Edits to a minibinder against a Sel1 repeat protein

The target is a Sel1 repeat family protein from Methylococcales, possibly a single domain of it.

Target sequence: MKKKLQHICFVLFVTSTSAYGGSCWDAKPDFDSCKLKAEQGDPDAQMLLGLVFKTERIPQDYQEDIKWYKKAAEQGVTQAQNNLGWMYEHGQGVQLNFEEAAKWYKKSADQGNTSAQYNLGTMYDKGQGVPQNYVIAYMFYNLAALSGNEQAKTSKDLISRKMTPLQKKEAVNITTHKIKNNQ

Starting binder, 72 residues: MRAFFRRLLRKQKRKSLLAIAERLLKKLFKELKGKSKEEKIEIIQRVVFALDDMQYLIRQWDLADRAEEARQ

Here is the predicted structure of the unmutated complex.
Amino acid sequence: MKKKLQHICFVLFVTSTSAYGGSCWDAKPDFDSCKLKAEQGDPDAQMLLGLVFKTERIPQDYQEDIKWYKKAAEQGVTQAQNNLGWMYEHGQGVQLNFEEAAKWYKKSADQGNTSAQYNLGTMYDKGQGVPQNYVIAYMFYNLAALSGNEQAKTSKDLISRKMTPLQKKEAVNITTHKIKNNQ
Amino acid sequence: MRAFFRRLLRKQKRKSLLAIAERLLKKLFKELKGKSKEEKIEIIQRVVFALDDMQYLIRQWDLADRAEEARQ
């Protein structure tokens, strides 16, 4: 009886951690528990709150969305840095600022975030927030394509038609150097 | 012992994130009805960004599990 009761209590505890006002990592997350953890600096909770606000389609809440991604980005979370760059690039929750977008994308891309490598590549391709430069754009597209980003592969091939053979050689050389420095 | 509880928590985090993803897909299908092509593209882009965040979290938790197993 005692062991059977302990087993039932353990199963109930594991399957229903929300009995005490919920858990952030419930199947149906308790918002207050998640917010508390995020305020205490938990980067997983900060990412979850950013994600929840983005997916709940409350367009006027972009300020809350950027608040949590900014906290995670300042802690070095590369996906949050990429998200913050995108929000500056599109003026979502902040005034549009291409220079700030490129800065956050670069922090994320330098840590190997594939989406940020692609996004920073597009900024050099267009000269948005940075001086236009096909060599640097090609390098970032190539890094992202090597990690499986199909959009980057397509964009790399498109700009290569605008580049001289010398520029392509330079872009390959700086890509190789970048890969070695990231290892 | 503490590594055991951290892995259990990450297992729960994965279940929670998958449940959120399932709700997101259901909302997406409902939201797409009657929308223009441009509106549908915007909705899909928002979902893709959300799924990228989810994939990032899952990868980080997988790396943490592997790192703790290597120390044992």
């Amino acid at each position: 009886m005692k062991k059977k009761l302990q087993h039932i209590c353990f199963v109930l505890f594991v399957t229903s951690t929300s009995a005490y006002g919920g858990s952030c990592w419930d199947a149906k997350p308790d918002f207050d528990s998640c917010k508390l953890k995020a305020e205490q600096g938990d980067p997983d909770a900060q990412m979850l709150l950013g994600l929840v606000f983005k997916t709940e389609r409350i367009p006027q809440d972009y300020q809350e969305d950027i608040k949590w991604y900014k906290k995670a980005a300042e802690q070095g979370v590369t996906q949050a840095q990429n998200n913050l760059g995108w929000m500056y690039e599109h003026g979502q929750g902040v005034q549009l600022n291409f220079e700030e977008a490129a800065k956050w994308y670069k922090k994320s891309a330098d840590q190997g975030n594939t989406s940020a490598q692609y996004n920073l590549g597009t900024m050099y391709d267009k000269g948005q927030g940075v001086p236009q430069n096909y060599v640097i754009a090609y390098m970032f597209y190539n890094l992202a394509a090597l990690s499986g980003n199909e959009q980057a592969k397509t964009s790399k091939d498109l700009i290569s038609r605008k580049m001289t053979p010398l520029q392509k050689k330079e872009a390959v050389n700086i890509t190789t150097h970048k890969i070695k420095n990231n290892q | 012992m503490r590594a055991f509880f951290r892995r259990l928590l990450r297992k729960q985090k994965r279940k929670s994130l998958l449940a959120i993803a399932e709700r997101l897909l259901k909302k997406l299908f409902k939201e797409l009805k009657g929308k223009s092509k441009e509106e549908k593209i915007e909705i899909i882009q928002r979902v893709v960004f959300a799924l990228d965040d989810m994939q990032y979290l899952i990868r980080q938790w997988d790396l943490a599990d592997r790192a703790e197993e290597a120390r044992q």

The target's site combines loop residues, including C24 to A27, P29 and R57, with a helical surface bearing D44, M47, L51, T55, Y69, Q79 and N83. The binder meets it with two helices. Nothing here has been made or tested; all structures and binding effects are predictions. Edits are always in the binder, and each variant is compared with the parent, the best design so far.

Problem 1. In helix 2, F49 rests against target K54 and W86, while D53 touches target M47 and hydrogen-bonds to Y69, Q79 and N83. Does F49L/D53E weaken the predicted hold? Solution. Yes, greatly. No reliable pose emerges. Leucine may cover too little surface, or glutamate may overshoot the polar partners.

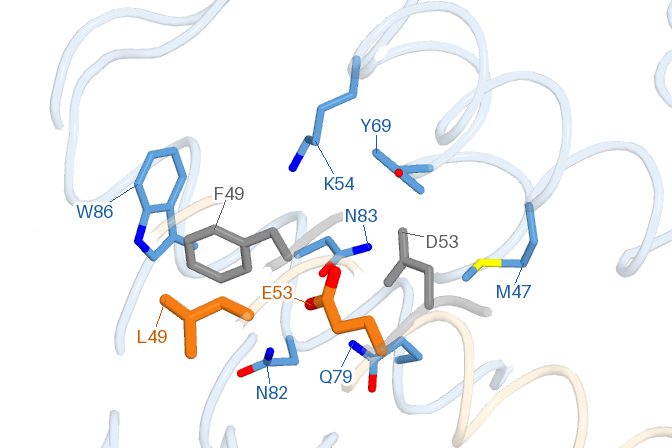
F49L/D53E overlaid on the parent's pose near target K54, Y69, Q79, N83 and W86, with old side chains gray, new ones orange and target residues blue. Each close-up shows one of several predicted models, with close polar atoms joined by dashes; the discussion ignores those that don't recur across predictions.

Problem 2. S16, in helix 1, touches target W25 and hydrogen-bonds to the D26 backbone. W61 touches target W25 and bonds to D44. Is S16A/W61Y a predicted gain in affinity? Solution. No, it is a loss. The placement is uncertain, so contacts cannot separate the edits, though alanine lacks serine's hydrogen-bonding hydroxyl.

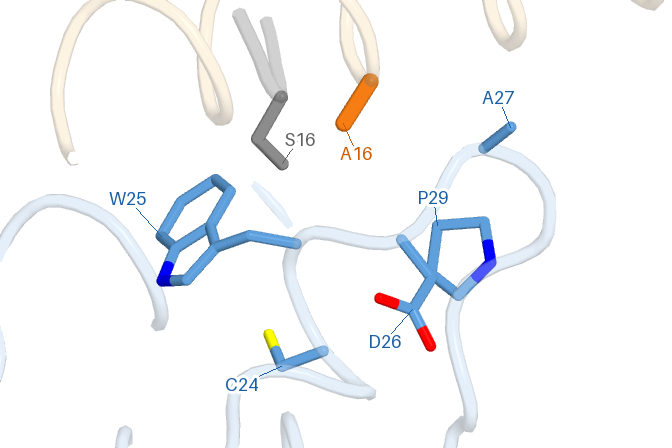
S16A beside target W25 and D26.

Problem 3. K27, in helix 1, forms a salt bridge with target E56; Q45, in helix 2, has no lasting partner. Is K27R/Q45D modelled as a stronger or weaker binder? Solution. Much stronger, and it becomes the parent. R27 keeps the bridge and adds a hydrogen bond to the target's T55 backbone, while D45 stays unengaged. Arginine's broader charged group may help, but neither edit is tried alone.

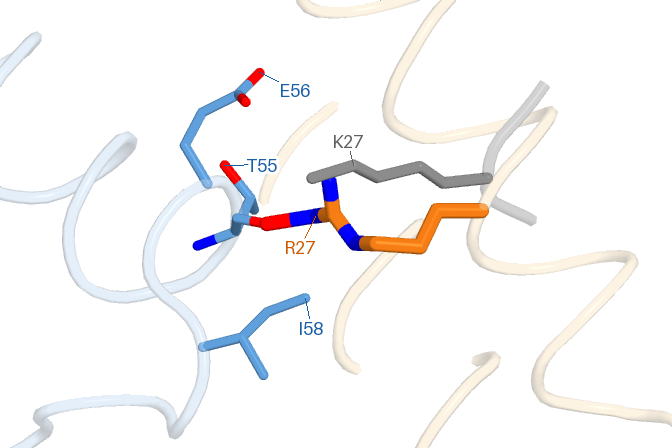
K27R beside target T55 and E56.

Problem 4. A50, in helix 2, touches target T55. Predicted gain, loss or no change from A50V? Solution. Gain, and the edit is kept. V50 meets target L51, plausibly filling hydrophobic space. The pose shifts: binder L9 reaches target W25 and binder K13 pairs with target D42, although some bonds to the loop backbone disappear.

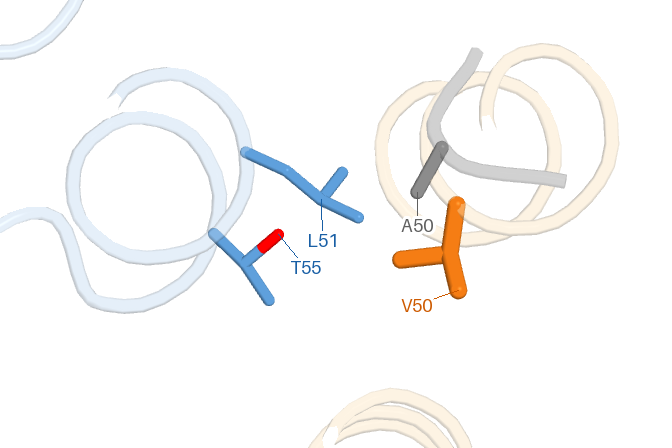
A50V near target L51 and T55, with the old binder overlaid on the new pose.

Problem 5. S16 now hydrogen-bonds to the backbone of target C24 and D26 and touches W25. Does S16A loosen the modelled grip? Solution. Yes. Alanine touches target W25 and D26 but cannot make those bonds, and binder K13 loses target D42. The hydroxyl probably anchors the loop.

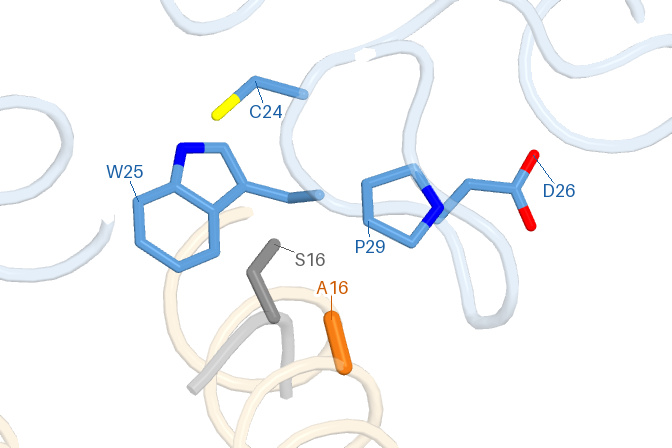
S16A beside target C24, W25 and D26.

Problem 6. I20, in helix 1, nestles against target F13, P29 and L48. Is I20Y expected to raise affinity? Solution. No, it lowers it. Tyrosine reaches target F31 and V52 and bonds to E56, but leaves P29, while binder L9 and K13 lose contacts. The ring may be too bulky here.

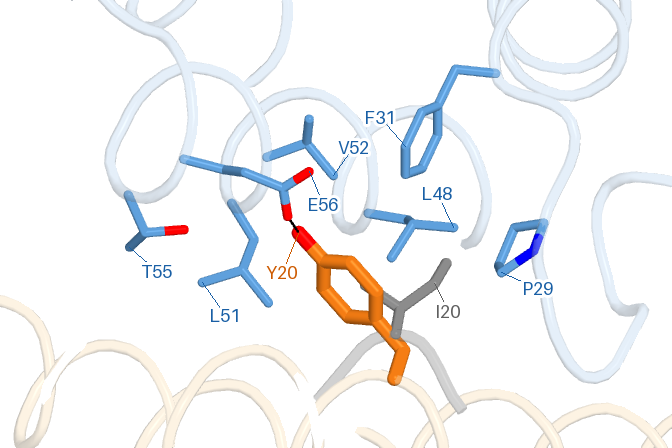
I20Y among target P29, F31, L48, V52 and E56.

Problem 7. Neither V48 nor Q60, both in helix 2, contacts the target consistently. Is V48G/Q60K predicted to bind more strongly or more weakly? Solution. Far more weakly. K60 gains a salt bridge with target D44, but binder L24 and R46 slip off target T55. Flexible glycine may destabilize the helix, outweighing the new bridge.

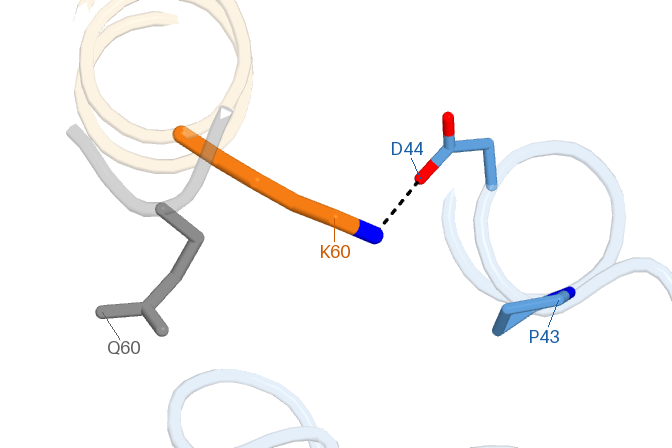
Q60K near target P43 and D44.

Problem 8. L24, in helix 1, lies against target L51, V52 and T55. Y56, in helix 2, touches target V77 and Q79 and bonds to the T78 backbone. What is the computed effect of L24A/Y56F? Solution. A loss, with a shifted pose. A24 retains only target T55; F56 keeps its ring contacts without the bond. Reduced hydrophobic packing is a plausible cause, though the edits are not separated.

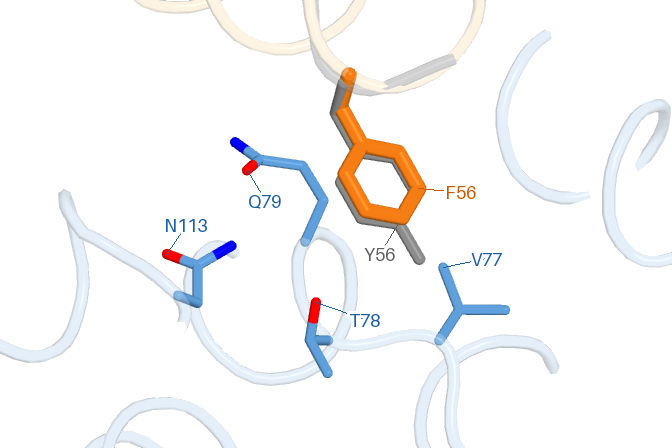
Y56F beside target V77, T78 and Q79.

Problem 9. Q12, in helix 1, touches target W25; Y56 sits by target V77, T78 and Q79; Q60 is unengaged. Does Q12R/Y56F/Q60K reduce the predicted hold? Solution. No, the hold is firmer, and all three edits carry forward. R12 adds a bond to the target's W25 backbone, F56 keeps its ring contacts, and K60 pairs with target D44. Positive charge probably suits this acidic region, but no edit earns sole credit.

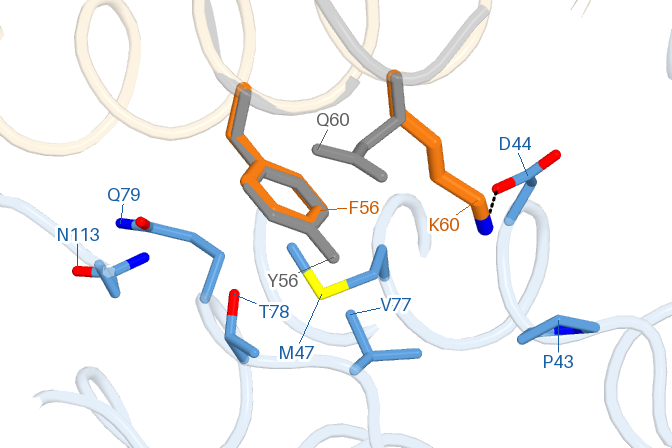
Y56F and Q60K near target D44, V77 and Q79.

Problem 10. S16 bonds to the target's C24 backbone, I20 touches target P29 and L48, and D52, in helix 2, grazes target Q79 and S115. Does S16A/I20Y/D52K improve modelled affinity? Solution. No, it falls sharply. A16 loses the bond, Y20 moves to target L51, V52 and T55, and K52 remains peripheral. The first two edits, each unfavorable alone, probably loosen the loop together.

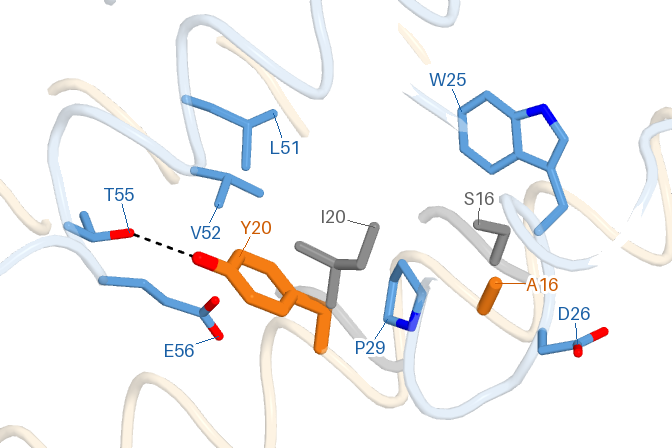
S16A and I20Y near target W25, P29, L51 and T55.

Problem 11. S16 and I20 meet the target's loop at C24, W25 and P29, and E42, in helix 2, pairs with target R57. Is S16A/I20Y/E42D a stronger or weaker predicted binder? Solution. Much weaker. Y20 bonds to target T55 and E56, but A16 lacks its loop bond, D42 loses its bridge, and binder R12 leaves target W25. Disturbed loop contacts again seem likely to contribute.

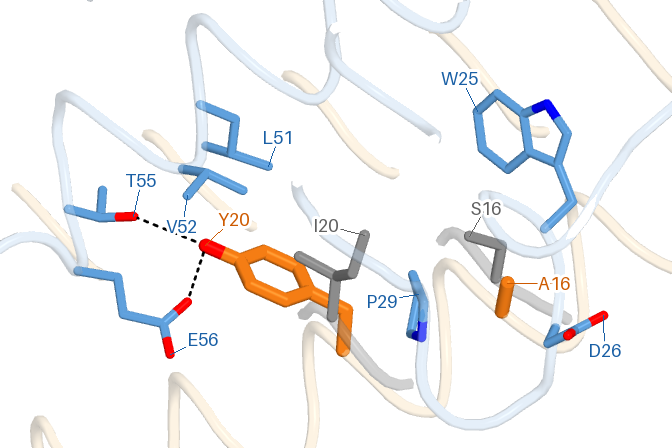
S16A and I20Y near target W25, P29, T55 and E56.

Problem 12. In helix 1, F5 has no regular partner, S16 contacts target C24 and W25, and L28 touches target T55. Gain, loss or no change in predicted binding from F5L/S16D/L28A? Solution. A large loss, and the pose moves. D16 bonds to target S23 and C24 but leaves W25, L5 is unengaged, and A28 loses contact. Binder A19 and I20 leave target P29, suggesting that new hydrogen bonds cannot replace the lost packing.

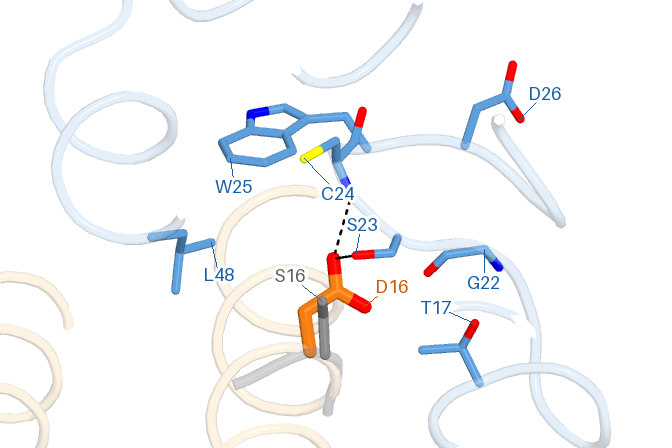
S16D beside target S23, C24 and W25.

Problem 13. F5 makes no sustained contact, and F56 leans on target V77 and Q79. Does F5E/F56Y weaken the computed hold? Solution. No, it is about the same, and the parent stays. E5 is unengaged and Y56 keeps the same partners, so either ring appears adequate.

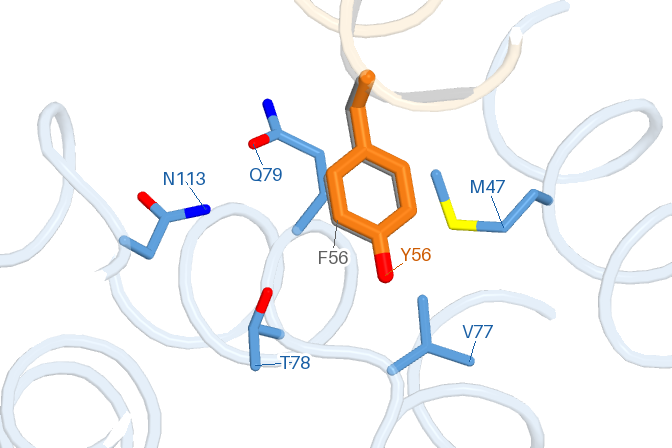
F56Y beside target V77 and Q79.

Problem 14. E42 forms a salt bridge with target R57. Is E42D a predicted affinity gain? Solution. No, affinity is essentially unchanged, and E42 stays. The shorter acid still reaches target R57 here, suggesting some tolerance in length.

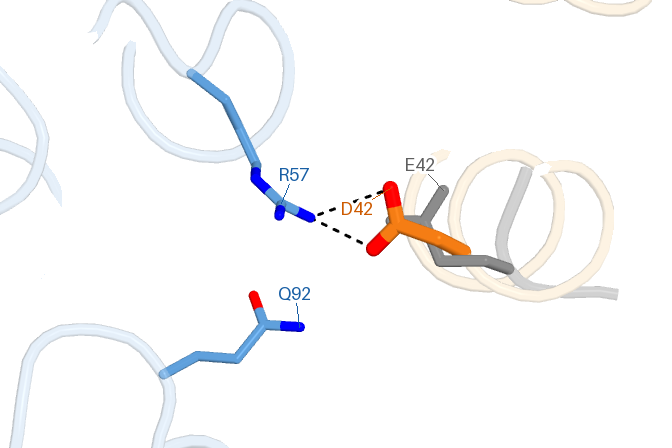
E42D beside target R57 and Q92.

Problem 15. I20 touches target P29 and L48; D53 touches target M47 and L51 and bonds to Y69, Q79 and N83. Is I20Q/D53T expected to be stronger or weaker? Solution. Far weaker, with no dependable pose. Glutamine puts a polar group in a hydrophobic spot, and threonine probably cannot reproduce aspartate's bonding. Either could be responsible.

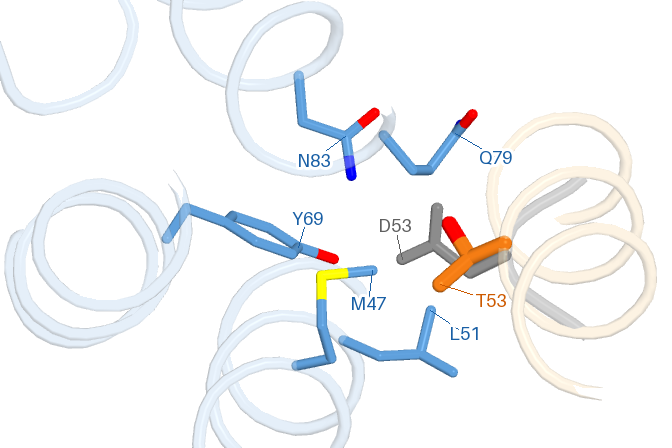
D53T overlaid on the parent's pose near target Y69, Q79 and N83.

Problem 16. In the current parent, S16 bonds to the target's C24 backbone and touches W25. Predicted gain, loss or no change from S16A alone? Solution. A large loss. A16 still touches target W25, but the bond is gone, binder R12 releases target W25, and binder K13 loses target D42. Serine appears to position the loop for its neighbors.

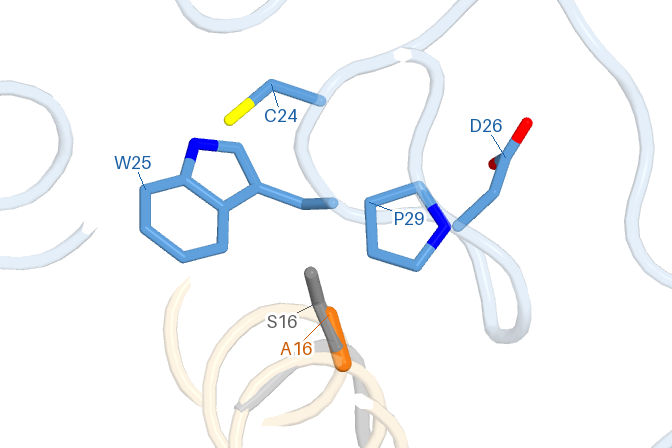
S16A near target C24, W25 and D26, with the old binder overlaid on the new pose.

Problem 17. I20 sits against target P29 and L48, while R59, in helix 2, has no stable partner. Does I20Y/R59K reduce the modelled hold? Solution. Yes, greatly. K59 is unengaged, while Y20 trades its old partners for target L51 and V52 and bonds to T55 and E56. Binder L9, R12 and K13 lose loop contacts, again suggesting that tyrosine disturbs the fit.

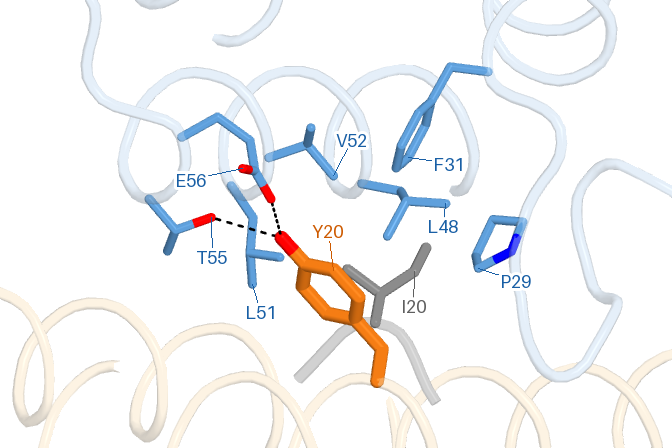
I20Y among target P29, L48, L51, T55 and E56.

The best design is variant 9, carrying Q12R/K27R/Q45D/A50V/Y56F/Q60K. It is predicted to bind far better than the start, with a confidently modelled interface.

Final sequence: MRAFFRRLLRKRKRKSLLAIAERLLKRLFKELKGKSKEEKIEIIDRVVFVLDDMQFLIRKWDLADRAEEARQ

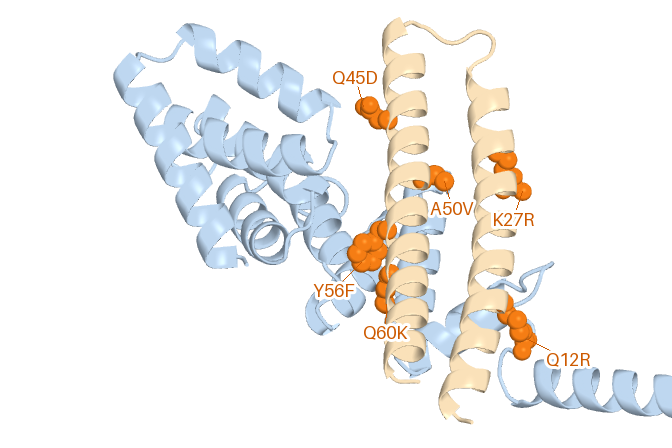
The final complex, with the target pale blue, the binder pale orange and side chains changed from the start as orange spheres.

On helix 1, the predictions favor serine at 16 to bond the target's loop backbone, and compact, hydrophobic isoleucine at 20 against target P29 and L48. On helix 2, they favor valine at 50 against target L51 and either phenylalanine or tyrosine at 56. Binder L24, L28, F49, W61 and the hydrogen-bonding D53 also look worth keeping, although they change only alongside other edits.

The favored charges complement the target: binder K13 and K60 face target D44, binder R27 faces target E56, and either acid at 42 faces target R57. Binder R12 adds a bond to the loop. The predictions argue against alanine at 16 and tyrosine at 20 and, less directly, against aspartate at 16, glycine at 48, trimming the leucines at 24 and 28, or replacing D53.